Mutating a nanobody against an ECF sigma factor

The target is an RNA polymerase sigma-70 factor of the ECF subfamily, from Streptomycetaceae.

Target sequence: MAASAPPRWDRKMQQRLARGEEAALGELYDRYASLVHSLAHRVMDDEEAAAQITREVFGYIWENPDAYDPKQGSLRSWIAGLTQRQSVHRLRQSENRGAGSPEQVEDRVREASTAARADYIVTSMPEPLRQALDLAYRRRMDYREAAADLGVTEDEARRRLRLGLQLLSTAVQDSSPQGRSL

Starting nanobody, numbered sequentially along the chain: DVQLVESGGGLVNPGGSLRLSCAASGRTSSTAPMGWFRQAPGKEREFVVAISGRGRTKDAVSLEGRFTISRDNAKNTVYLQINSLRPEDTAVYYCASGLHFPYGGPIRVEDADYWGQGTLVTVSS

Computed backbone of the complex, before any changes:
Amino acid sequence: MAASAPPRWDRKMQQRLARGEEAALGELYDRYASLVHSLAHRVMDDEEAAAQITREVFGYIWENPDAYDPKQGSLRSWIAGLTQRQSVHRLRQSENRGAGSPEQVEDRVREASTAARADYIVTSMPEPLRQALDLAYRRRMDYREAAADLGVTEDEARRRLRLGLQLLSTAVQDSSPQGRSL
Amino acid sequence: DVQLVESGGGLVNPGGSLRLSCAASGRTSSTAPMGWFRQAPGKEREFVVAISGRGRTKDAVSLEGRFTISRDNAKNTVYLQINSLRPEDTAVYYCASGLHFPYGGPIRVEDADYWGQGTLVTVSS
């Protein structure tokens, strides 16, 4: 799967932000604040912390629109990476104030990071794949039931589940103990 | 794909001033977030000062404002002005780019993507 050029909207948004257009930030917030808040909450499990991280992510984007490199991926993926980085930072600060060992802190961070990355992958995948995963794993449908609900063949339902699971496996591979992630 | 070249280091007297330069080239933006770190003999590399794409600056609290960063976007260059130099400021100073720094916390070495080779500043004792 070759990397595609970023959407025209992503490039235009970066340019608008770079020239100081405040309305661009509002549009970006409207489009991505839910994603950012959900990812932050998945890491922190704390509504106030998630809200604070959300403000910090959009503050960073406002100050640094040229930190985004369109050749490395979409604006959405970059924003998710910023969110994970800021969330991990705050989780470490919170855990370091506790009595846990450095190893316990890193285990907690790894677990939370993997969960958040998995949520990001699920929300980012094509809807047919996400729907198939939901039916199979959240609704506990077998292939026949899922195919009927989706209006597709059993072979197609199986294909969608396989592809969805392949995408999800990258969340585990990307949760390195080094702590750097996108 | 990003190259950072520091210059301006040297020997200075206590109480003096020095200006370091960092020219960036390659696949980078003239407004990418950049900053300076330093490493004194026998110590870990530590954050000194950073500048955001919009020019907001952040410095290490322990340095009490003696270190000022500025940027010339036309030349793709950032500068570090060091005033009231003390012997404990003796260190190799590193330019960094691609800073992905957290708000509300210290900027760490792992928050930078690209590094220069460093320039030595020696303050005579």
């Amino acid at each position: 799967m070759a990397a595609s050029a970023p959407p025209r909207w992503d490039r235009k948004m970066q340019q608008r932000l770079a020239r100081g257009e405040e309305a661009a930030l509002g549009e970006l917030y409207d489009r991505y604040a839910s994603l950012v808040h959900s990812l932050a909450h998945r890491v922190m499990d704390d509504e106030e912390a998630a809200a604070q991280i959300t403000r910090e992510v959009f503050g960073y984007i406002w100050e640094n629109p040229d930190a985004y490199d369109p050749k490395q991926g979409s604006l959405r993926s970059w924003i998710a990476g910023l969110t994970q980085r800021q969330s991990v930072h705050r989780l470490r600060q919170s855990e370091n104030r506790g009595a846990g060992s450095p190893e316990q802190v890193e285990d907690r961070v790894r677990e939370a990071s993997t969960a958040a990355r998995a949520d990001y992958i699920v929300t980012s995948m094509p809807e047919p794949l996400r729907q198939a995963l939901d039916l199979a794993y959240r609704r506990r449908m077998d292939y026949r039931e899922a195919a009927a609900d989706l209006g597709v063949t059993e072979d197609e339902a199986r294909r969608r589940l396989r592809l969805g699971l392949q995408l999800l496996s990258t969340a585990v591979q990307d949760s390195s103990p080094q702590g750097r992630s996108l | 794909d990003v190259q950072l070249v520091e210059s301006g280091g040297g020997l200075v007297n206590p109480g003096g001033s020095l200006r370091l330069s960092c020219a960036a080239s390659g696949r980078t933006s003239s407004t990418a977030p950049m900053g300076w770190f330093r490493q004194a003999p026998g110590k870990e590399r530590e954050f000194v000062v950073a500048i955001s794409g919009r020019g907001r600056t952040k410095d290490a609290v322990s340095l009490e404002g003696r270190f000022t960063i500025s940027r010339d976007n036309a030349k793709n260059t950032v500068y570090l002005q060091i005033n009231s130099l003390r012997p404990e400021d003796t260190a190799v100073y590193y330019c960094a780019s691609g800073l992905h720094f957290p708000y509300g916390g210290p900027i760490r070495v792992e928050d930078a993507d690209y590094w220069g080779q460093g320039t030595l500043v020696t303050v005579s004792s």

Every structure and binding outcome here is computed, and none is measured by experiment.

Trial 1. L99V shortens a binder CDR3 residue whose backbone hydrogen-bonds to target Y60. The mutation is predicted to be favorable for binding and is carried forward. V99 keeps that bond, while binder H100 gains contact with target Y60 and a hydrogen bond to target Q86. Near target E63, binder S52 gains packing and binder R54 loses a backbone bond. The β-branched valine probably acts indirectly, by adjusting the loop.

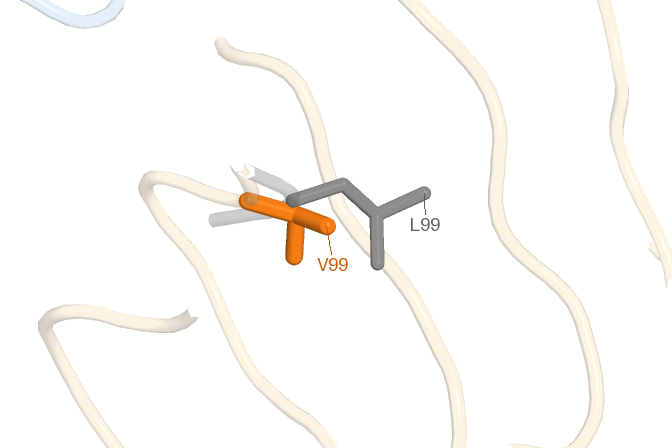
L99V, with no target residue near enough to draw; close-ups show the old side chain in gray, the new in orange and target residues in blue. Only one of the repeated predictions is pictured each time, with dashes for its possible hydrogen bonds; the description keeps to bonds found in a majority of the models.

Trial 2. P106E replaces a CDR3 proline that only grazes target H89. The model suggests that it may render the binder less potent at binding than the running best, so it is dropped. E106 is just as peripheral, but binder S52 loses its hold on target E63, and binder Y103 its packing against target Q86. The proline's rigid ring may help shape the loop.

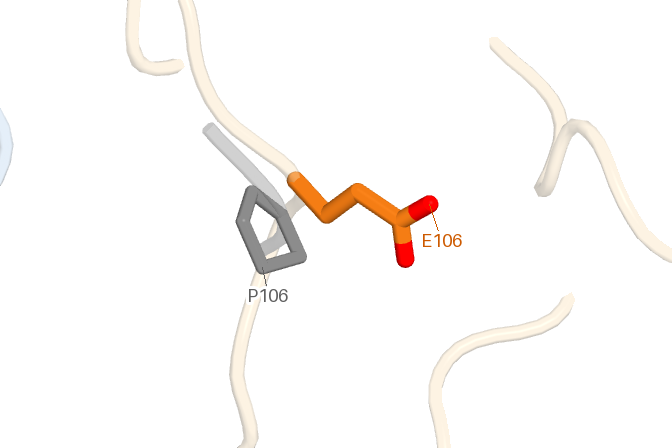
P106E, with no target residue near enough to draw.

Trial 3. Y103W and G105N enlarge two CDR3 residues. Y103 lies against target E56 and Q86, with a backbone hydrogen bond to the latter, and G105 skims target Q93. Benchmarked against the running best, the variant ranks far lower for predicted binding and is discarded. The model cannot place it reliably. Added bulk may crowd the target's helices, but neither mutation can be singled out.

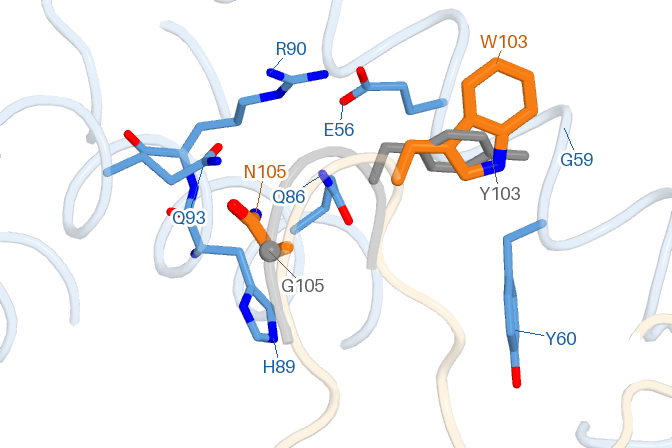
Y103W and G105N laid onto the earlier pose, near target E56, Y60, Q86, H89 and Q93.

Trial 4. P33S removes a CDR1 proline resting against target N64 and A67, and G98N adds a side chain where CDR3 brushes target Y60 and R85. The pair is predicted to be strongly unfavorable for binding and is dropped. No dependable pose emerges. Losing the proline's compact, nonpolar surface could matter, though its effect is not separated from that of G98N.

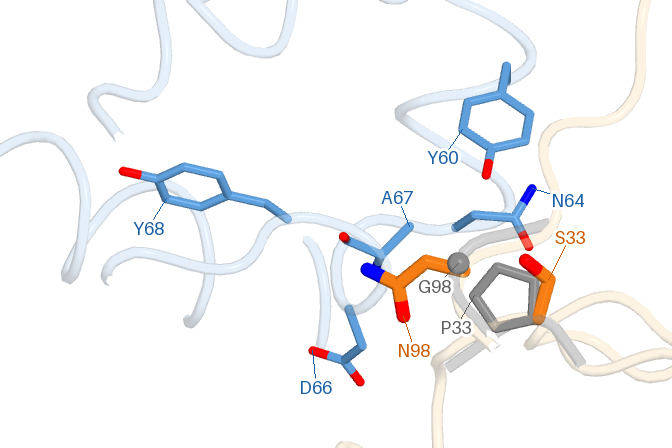
P33S and G98N laid onto the earlier pose, near target Y60, N64, D66 and A67.

Trial 5. G105A adds a methyl group to the CDR3 glycine that skims target Q93. By prediction, it may render the binder more potent at binding than the running best, and it joins L99V. A105 settles against target H89, and binder R27 is no longer near the like-charged target K71. The methyl may fill a little space beside the helix, though the benefit could also come from that distant shift.

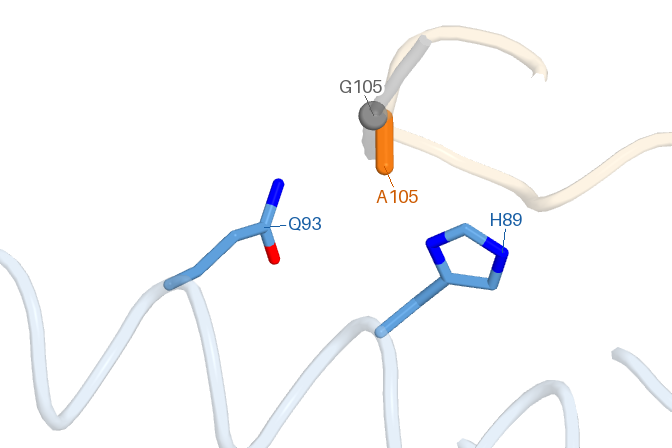
G105A beside target H89 and Q93.

Trial 6. A32R, in CDR1, is paired with G98N. A32 makes only faint contact with target D66, as G98 does with target Y60 and R85. Benchmarked against the running best, the variant ranks lower for predicted binding and is set aside. R32 leans on target D66 without forming a salt bridge, and N98 meets target A67 and hydrogen-bonds to its backbone. These added contacts do not explain the decline.

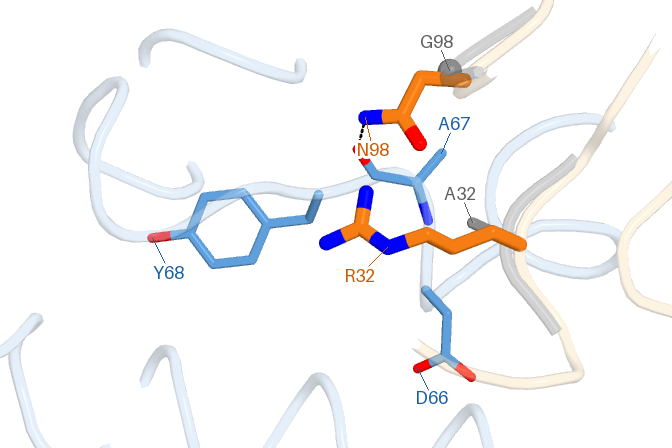
G98N and A32R beside target D66, A67 and Y68.

Trial 7. A32R, again at the edge of target D66, is combined with R56S, which shortens a CDR2 arginine salt-bridged to target E63. The pair is computed to be unfavorable for binding and is not kept. R32 hydrogen-bonds to the backbone of target D66, S56 makes no lasting contact, and binder S52 lets go of target E63. Weaker engagement of E63 is a plausible cost, but A32R may contribute.

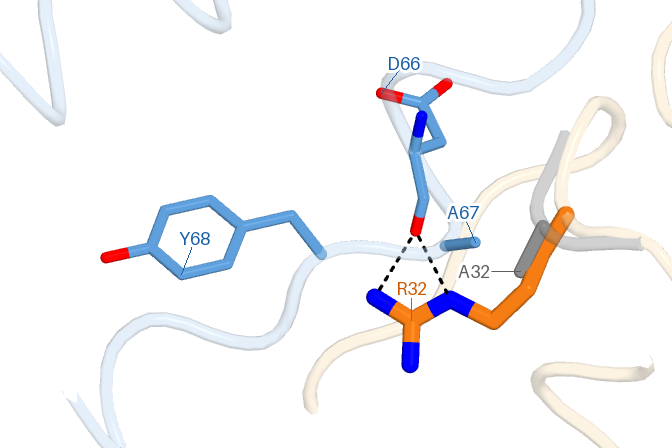
A32R beside target D66, A67 and Y68.

Trial 8. G55P stiffens CDR2 where it brushes target E63. Y103F removes the hydroxyl from a CDR3 residue that lies against target E56 and hydrogen-bonds to the backbone of target Y60 and, through its own backbone, to target Q86. In the model, the pair may render the binder much less potent at binding than the running best, and it is dropped. Its position on the target is uncertain. Either a distorted CDR2 turn or the missing hydroxyl could be responsible.

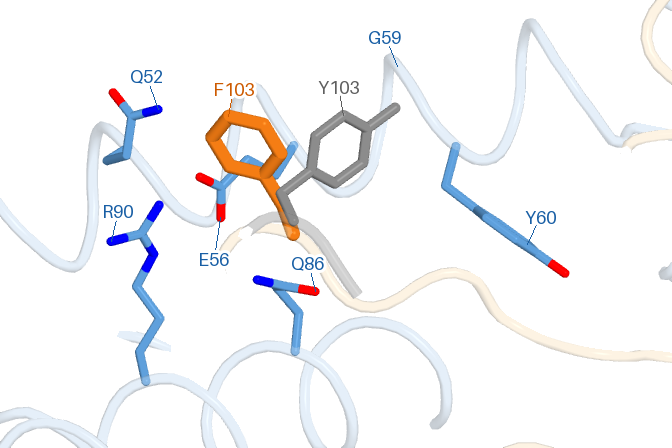
Y103F laid onto the earlier pose, near target E56, Y60, Q86 and R90.

Trial 9. A32R alone replaces the alanine at the edge of target D66. Benchmarked against the running best, the variant ranks far lower for predicted binding and is discarded. R32 again hydrogen-bonds to the backbone of target D66, with no salt bridge to its acidic side chain. This isolates the arginine as a liability in the present background, though the contacts do not show why.

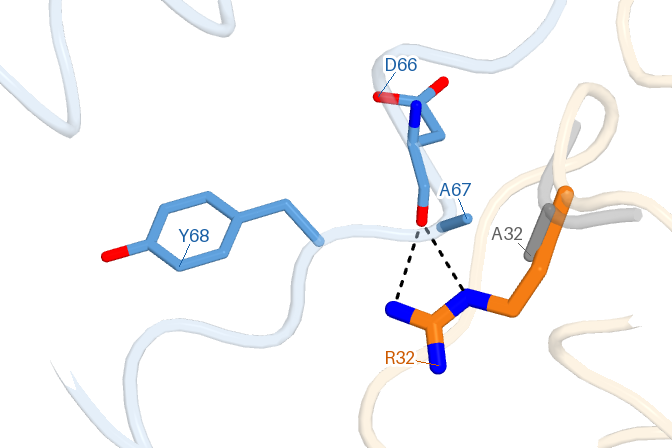
A32R on its own, near target D66, A67 and Y68.

Trial 10. A32R, beside target D66, is joined by S52E, which replaces a CDR2 serine that touches and hydrogen-bonds to target E63. The pair is predicted to be strongly unfavorable for binding and is dropped. R32 bonds to the backbone of target D66, while E52 scarcely reaches target N64. Binder T31, E110 and Y114 gain contacts with target D66, R85 and Q72, respectively. Since A32R alone also causes a large decline, S52E cannot be judged here.

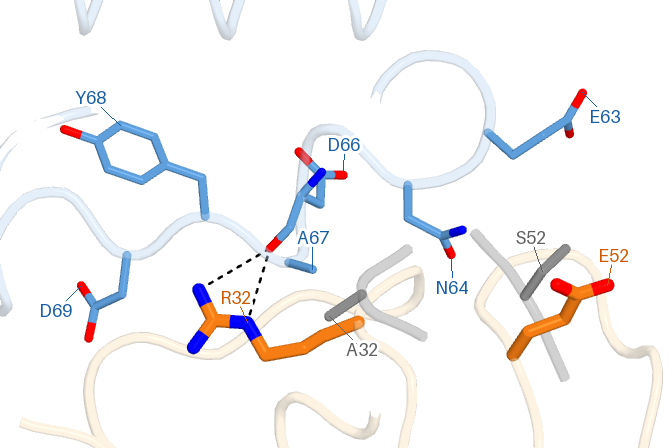
A32R and S52E near target E63, N64, D66 and A67.

Trial 11. S29F replaces a CDR1 serine that touches and hydrogen-bonds to target D66, and S52E replaces the serine doing the same at target E63. The prediction is that they may render the binder more potent at binding than the running best, and both are carried forward. F29 hardly meets the target, but binder T28 and S30 now engage target D66, and binder T31 reaches target P65. E52 lies against target E63 and N64 and hydrogen-bonds to N64. A resettled CDR1 and this new bond may outweigh the like charges of E52 and E63, along with the contacts lost between binder H100 and target Y60 and between binder D111 and target H89. Neither mutation earns the credit alone.

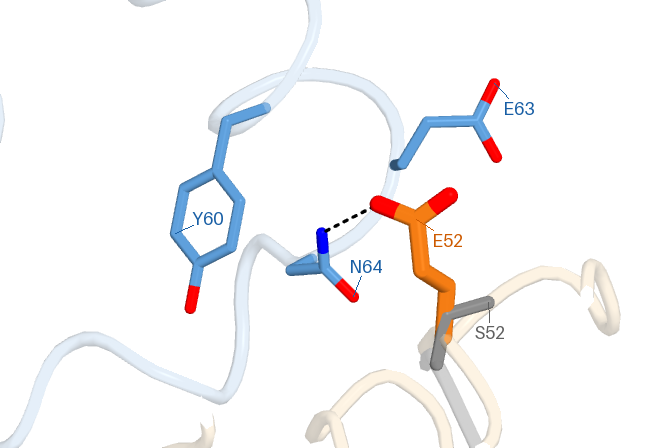
S52E beside target Y60, E63 and N64.

Trial 12. A32R and G98N return on the new background, where A32 rests against target D66 and G98 still brushes target Y60 and R85. Benchmarked against the running best, the variant ranks about equally for predicted binding and is not adopted. R32 only grazes target D66, while N98 again touches target A67 and bonds to its backbone. That gain may be offset as binder R56 loses its salt bridge to target E63 and binder Y103 leaves target R90. The contrast with trial 6 suggests that the pair's cost depends on the surrounding sequence.

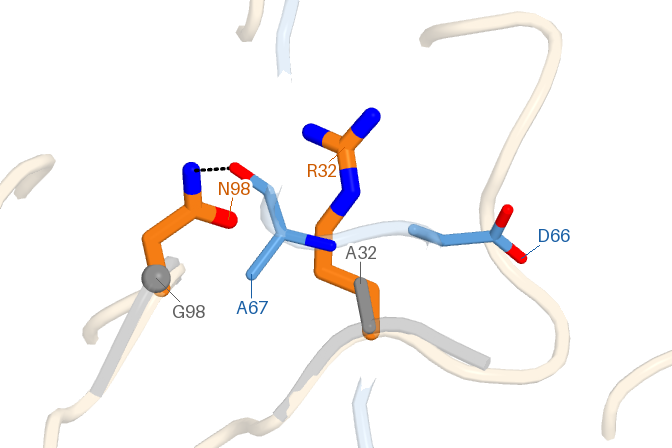
G98N and A32R beside target D66 and A67.

Trial 13. R27G and T31I alter CDR1. R27 forms a salt bridge with target D69 and hydrogen-bonds to the backbones of target D66 and Y68. T31 lies against target P65 and D66, bonding to D66 through both backbone and side chain. The pair is computed to be strongly unfavorable for binding and is discarded. G27 merely skims target K71, I31 skims target D66, and binder T28, S30 and A32 all lose D66. Neither new residue has a side chain that can hydrogen-bond, which probably unravels this polar network.

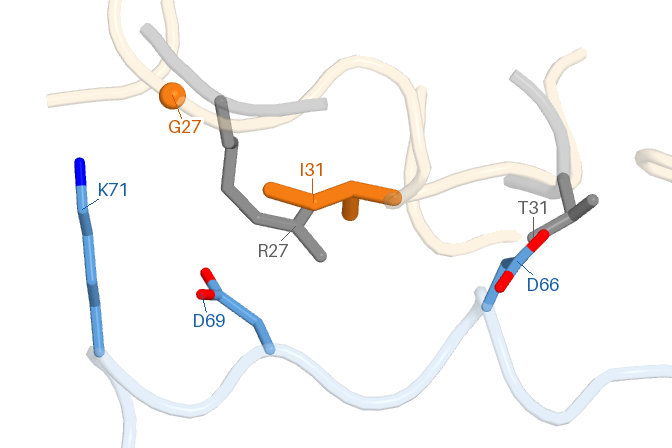
T31I and R27G near target D66, D69 and K71, with the old binder laid onto the new pose.

Trial 14. Y114W replaces a CDR3 tyrosine hydrogen-bonded to target D69. The model indicates that it may render the binder less potent at binding than the running best, so Y114 stays. W114 touches target D69 without bonding to it. Binder R27 and R56 lose their salt bridges to target D69 and E63, and binder T28 leaves target D66, although binder D111 regains packing against target H89. The tyrosine hydroxyl likely suits the carboxylate better than a bulkier indole does.

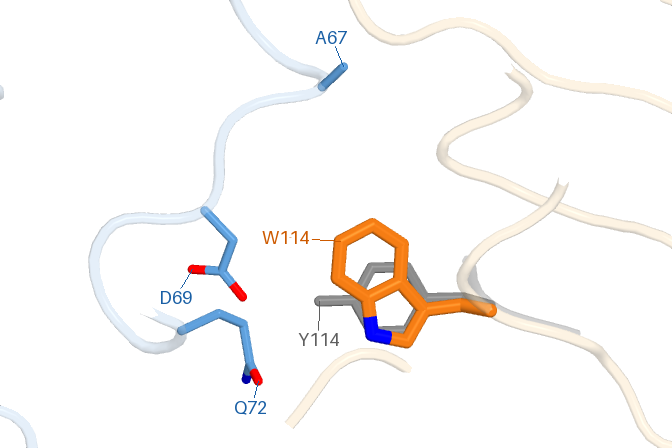
Y114W beside target A67, D69 and Q72.

Trial 15. R54H replaces a CDR2 arginine that lies along target W62 and E63, hydrogen-bonds to the backbones of target L17 and W62, and pairs backbone to backbone with E63. Benchmarked against the running best, the variant ranks far lower for predicted binding and is dropped. The model finds no trustworthy placement for it. Histidine probably lacks the reach and hydrogen-bond donors needed to engage those backbone carbonyls.

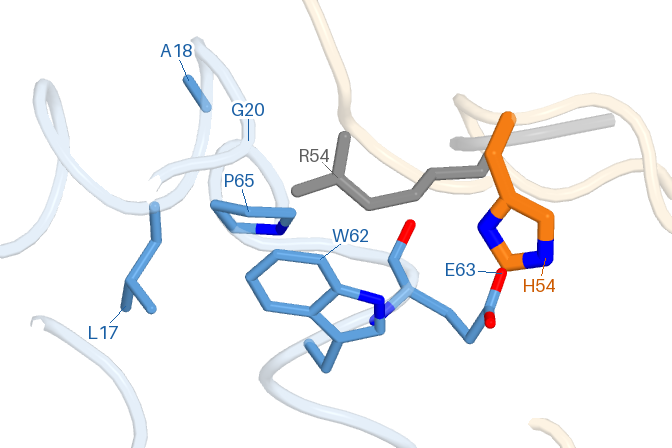
R54H laid onto the earlier pose, near target L17, W62 and E63.

Trial 16. A105G reverses the mutation of trial 5, removing a methyl that now contacts target H89 and Q93. It is predicted to be roughly neutral for binding, and A105 is retained. G105 only brushes target Q93, binder R27 loses its salt bridge to target D69, and binder Y103 leaves target R90. The contacts do not explain why these losses cost so little, and the alanine's earlier advantage appears to depend on the background.

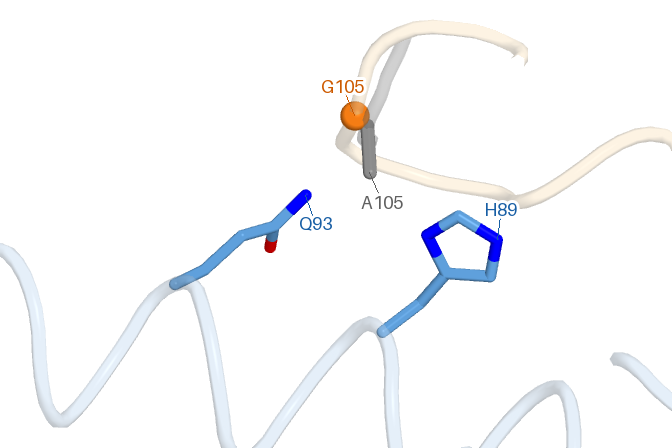
A105G beside target H89 and Q93.

Trial 17. Y103R and D113T both alter CDR3. Y103 lies against target E56 and R90, with its backbone bonded to target Q86. D113 forms a salt bridge with target R85 and touches target R180. By prediction, the pair may render the binder much less potent at binding than the running best, and it is discarded. R103 keeps only the contact with target E56, and T113 just skims target Q178. Binder T28, G53 and R54 also lose contacts with target D66, E63 and W62, respectively. Removing an acid and adding a base probably suits this arginine-rich surface poorly, though the two effects are not separated.

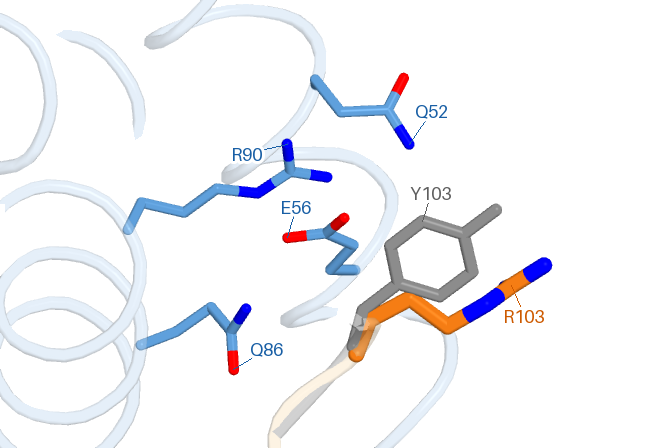
Y103R near target Q52, E56, Q86 and R90.

The best design overall comes from trial 11 and carries S29F, S52E, L99V and G105A. Its predicted binding ranks far above that of the start, and its interface is modelled with confidence.

Final sequence: DVQLVESGGGLVNPGGSLRLSCAASGRTFSTAPMGWFRQAPGKEREFVVAIEGRGRTKDAVSLEGRFTISRDNAKNTVYLQINSLRPEDTAVYYCASGVHFPYGAPIRVEDADYWGQGTLVTVSS

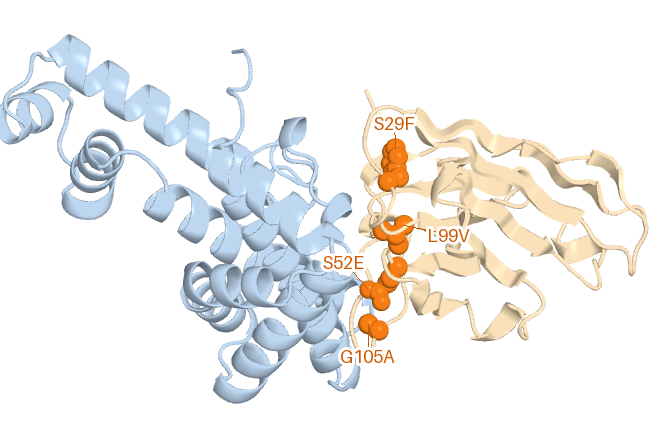
The whole final complex, with the target in pale blue, the binder in pale orange and the side chains that differ from the start as orange spheres.

The predictions favor a binder that offers hydrogen-bond donors and positive charge to the target's acidic stretch from E63 to D69. Binder R54 has the clearest support, its long side chain reaching the backbones of target L17 and W62. Binder Y114 offers a hydroxyl to target D69 and does better than tryptophan. Binder R27 and R56 supply salt bridges to target D69 and E63, T31 bonds to target D66, and P33 covers target N64 and A67, although these were only mutated in pairs. Charge is not the whole rule, since binder E52, together with F29, is accepted beside target E63 while bonding to target N64.

Along the target's helices, the predictions favor valine over leucine at binder position 99 and a small residue at 105, where alanine's advantage is conditional. They also support keeping binder P106, Y103 against target E56 and R90, and acidic D113 opposite target R85, with the evidence for the last two again coming from paired mutations. They argue against histidine at binder position 54, glutamate at 106, tryptophan at 114 and stripping the polar side chains from 27 and 31 together. Arginine at 32 is also best avoided, as it never improves predicted binding despite the nearby target D66.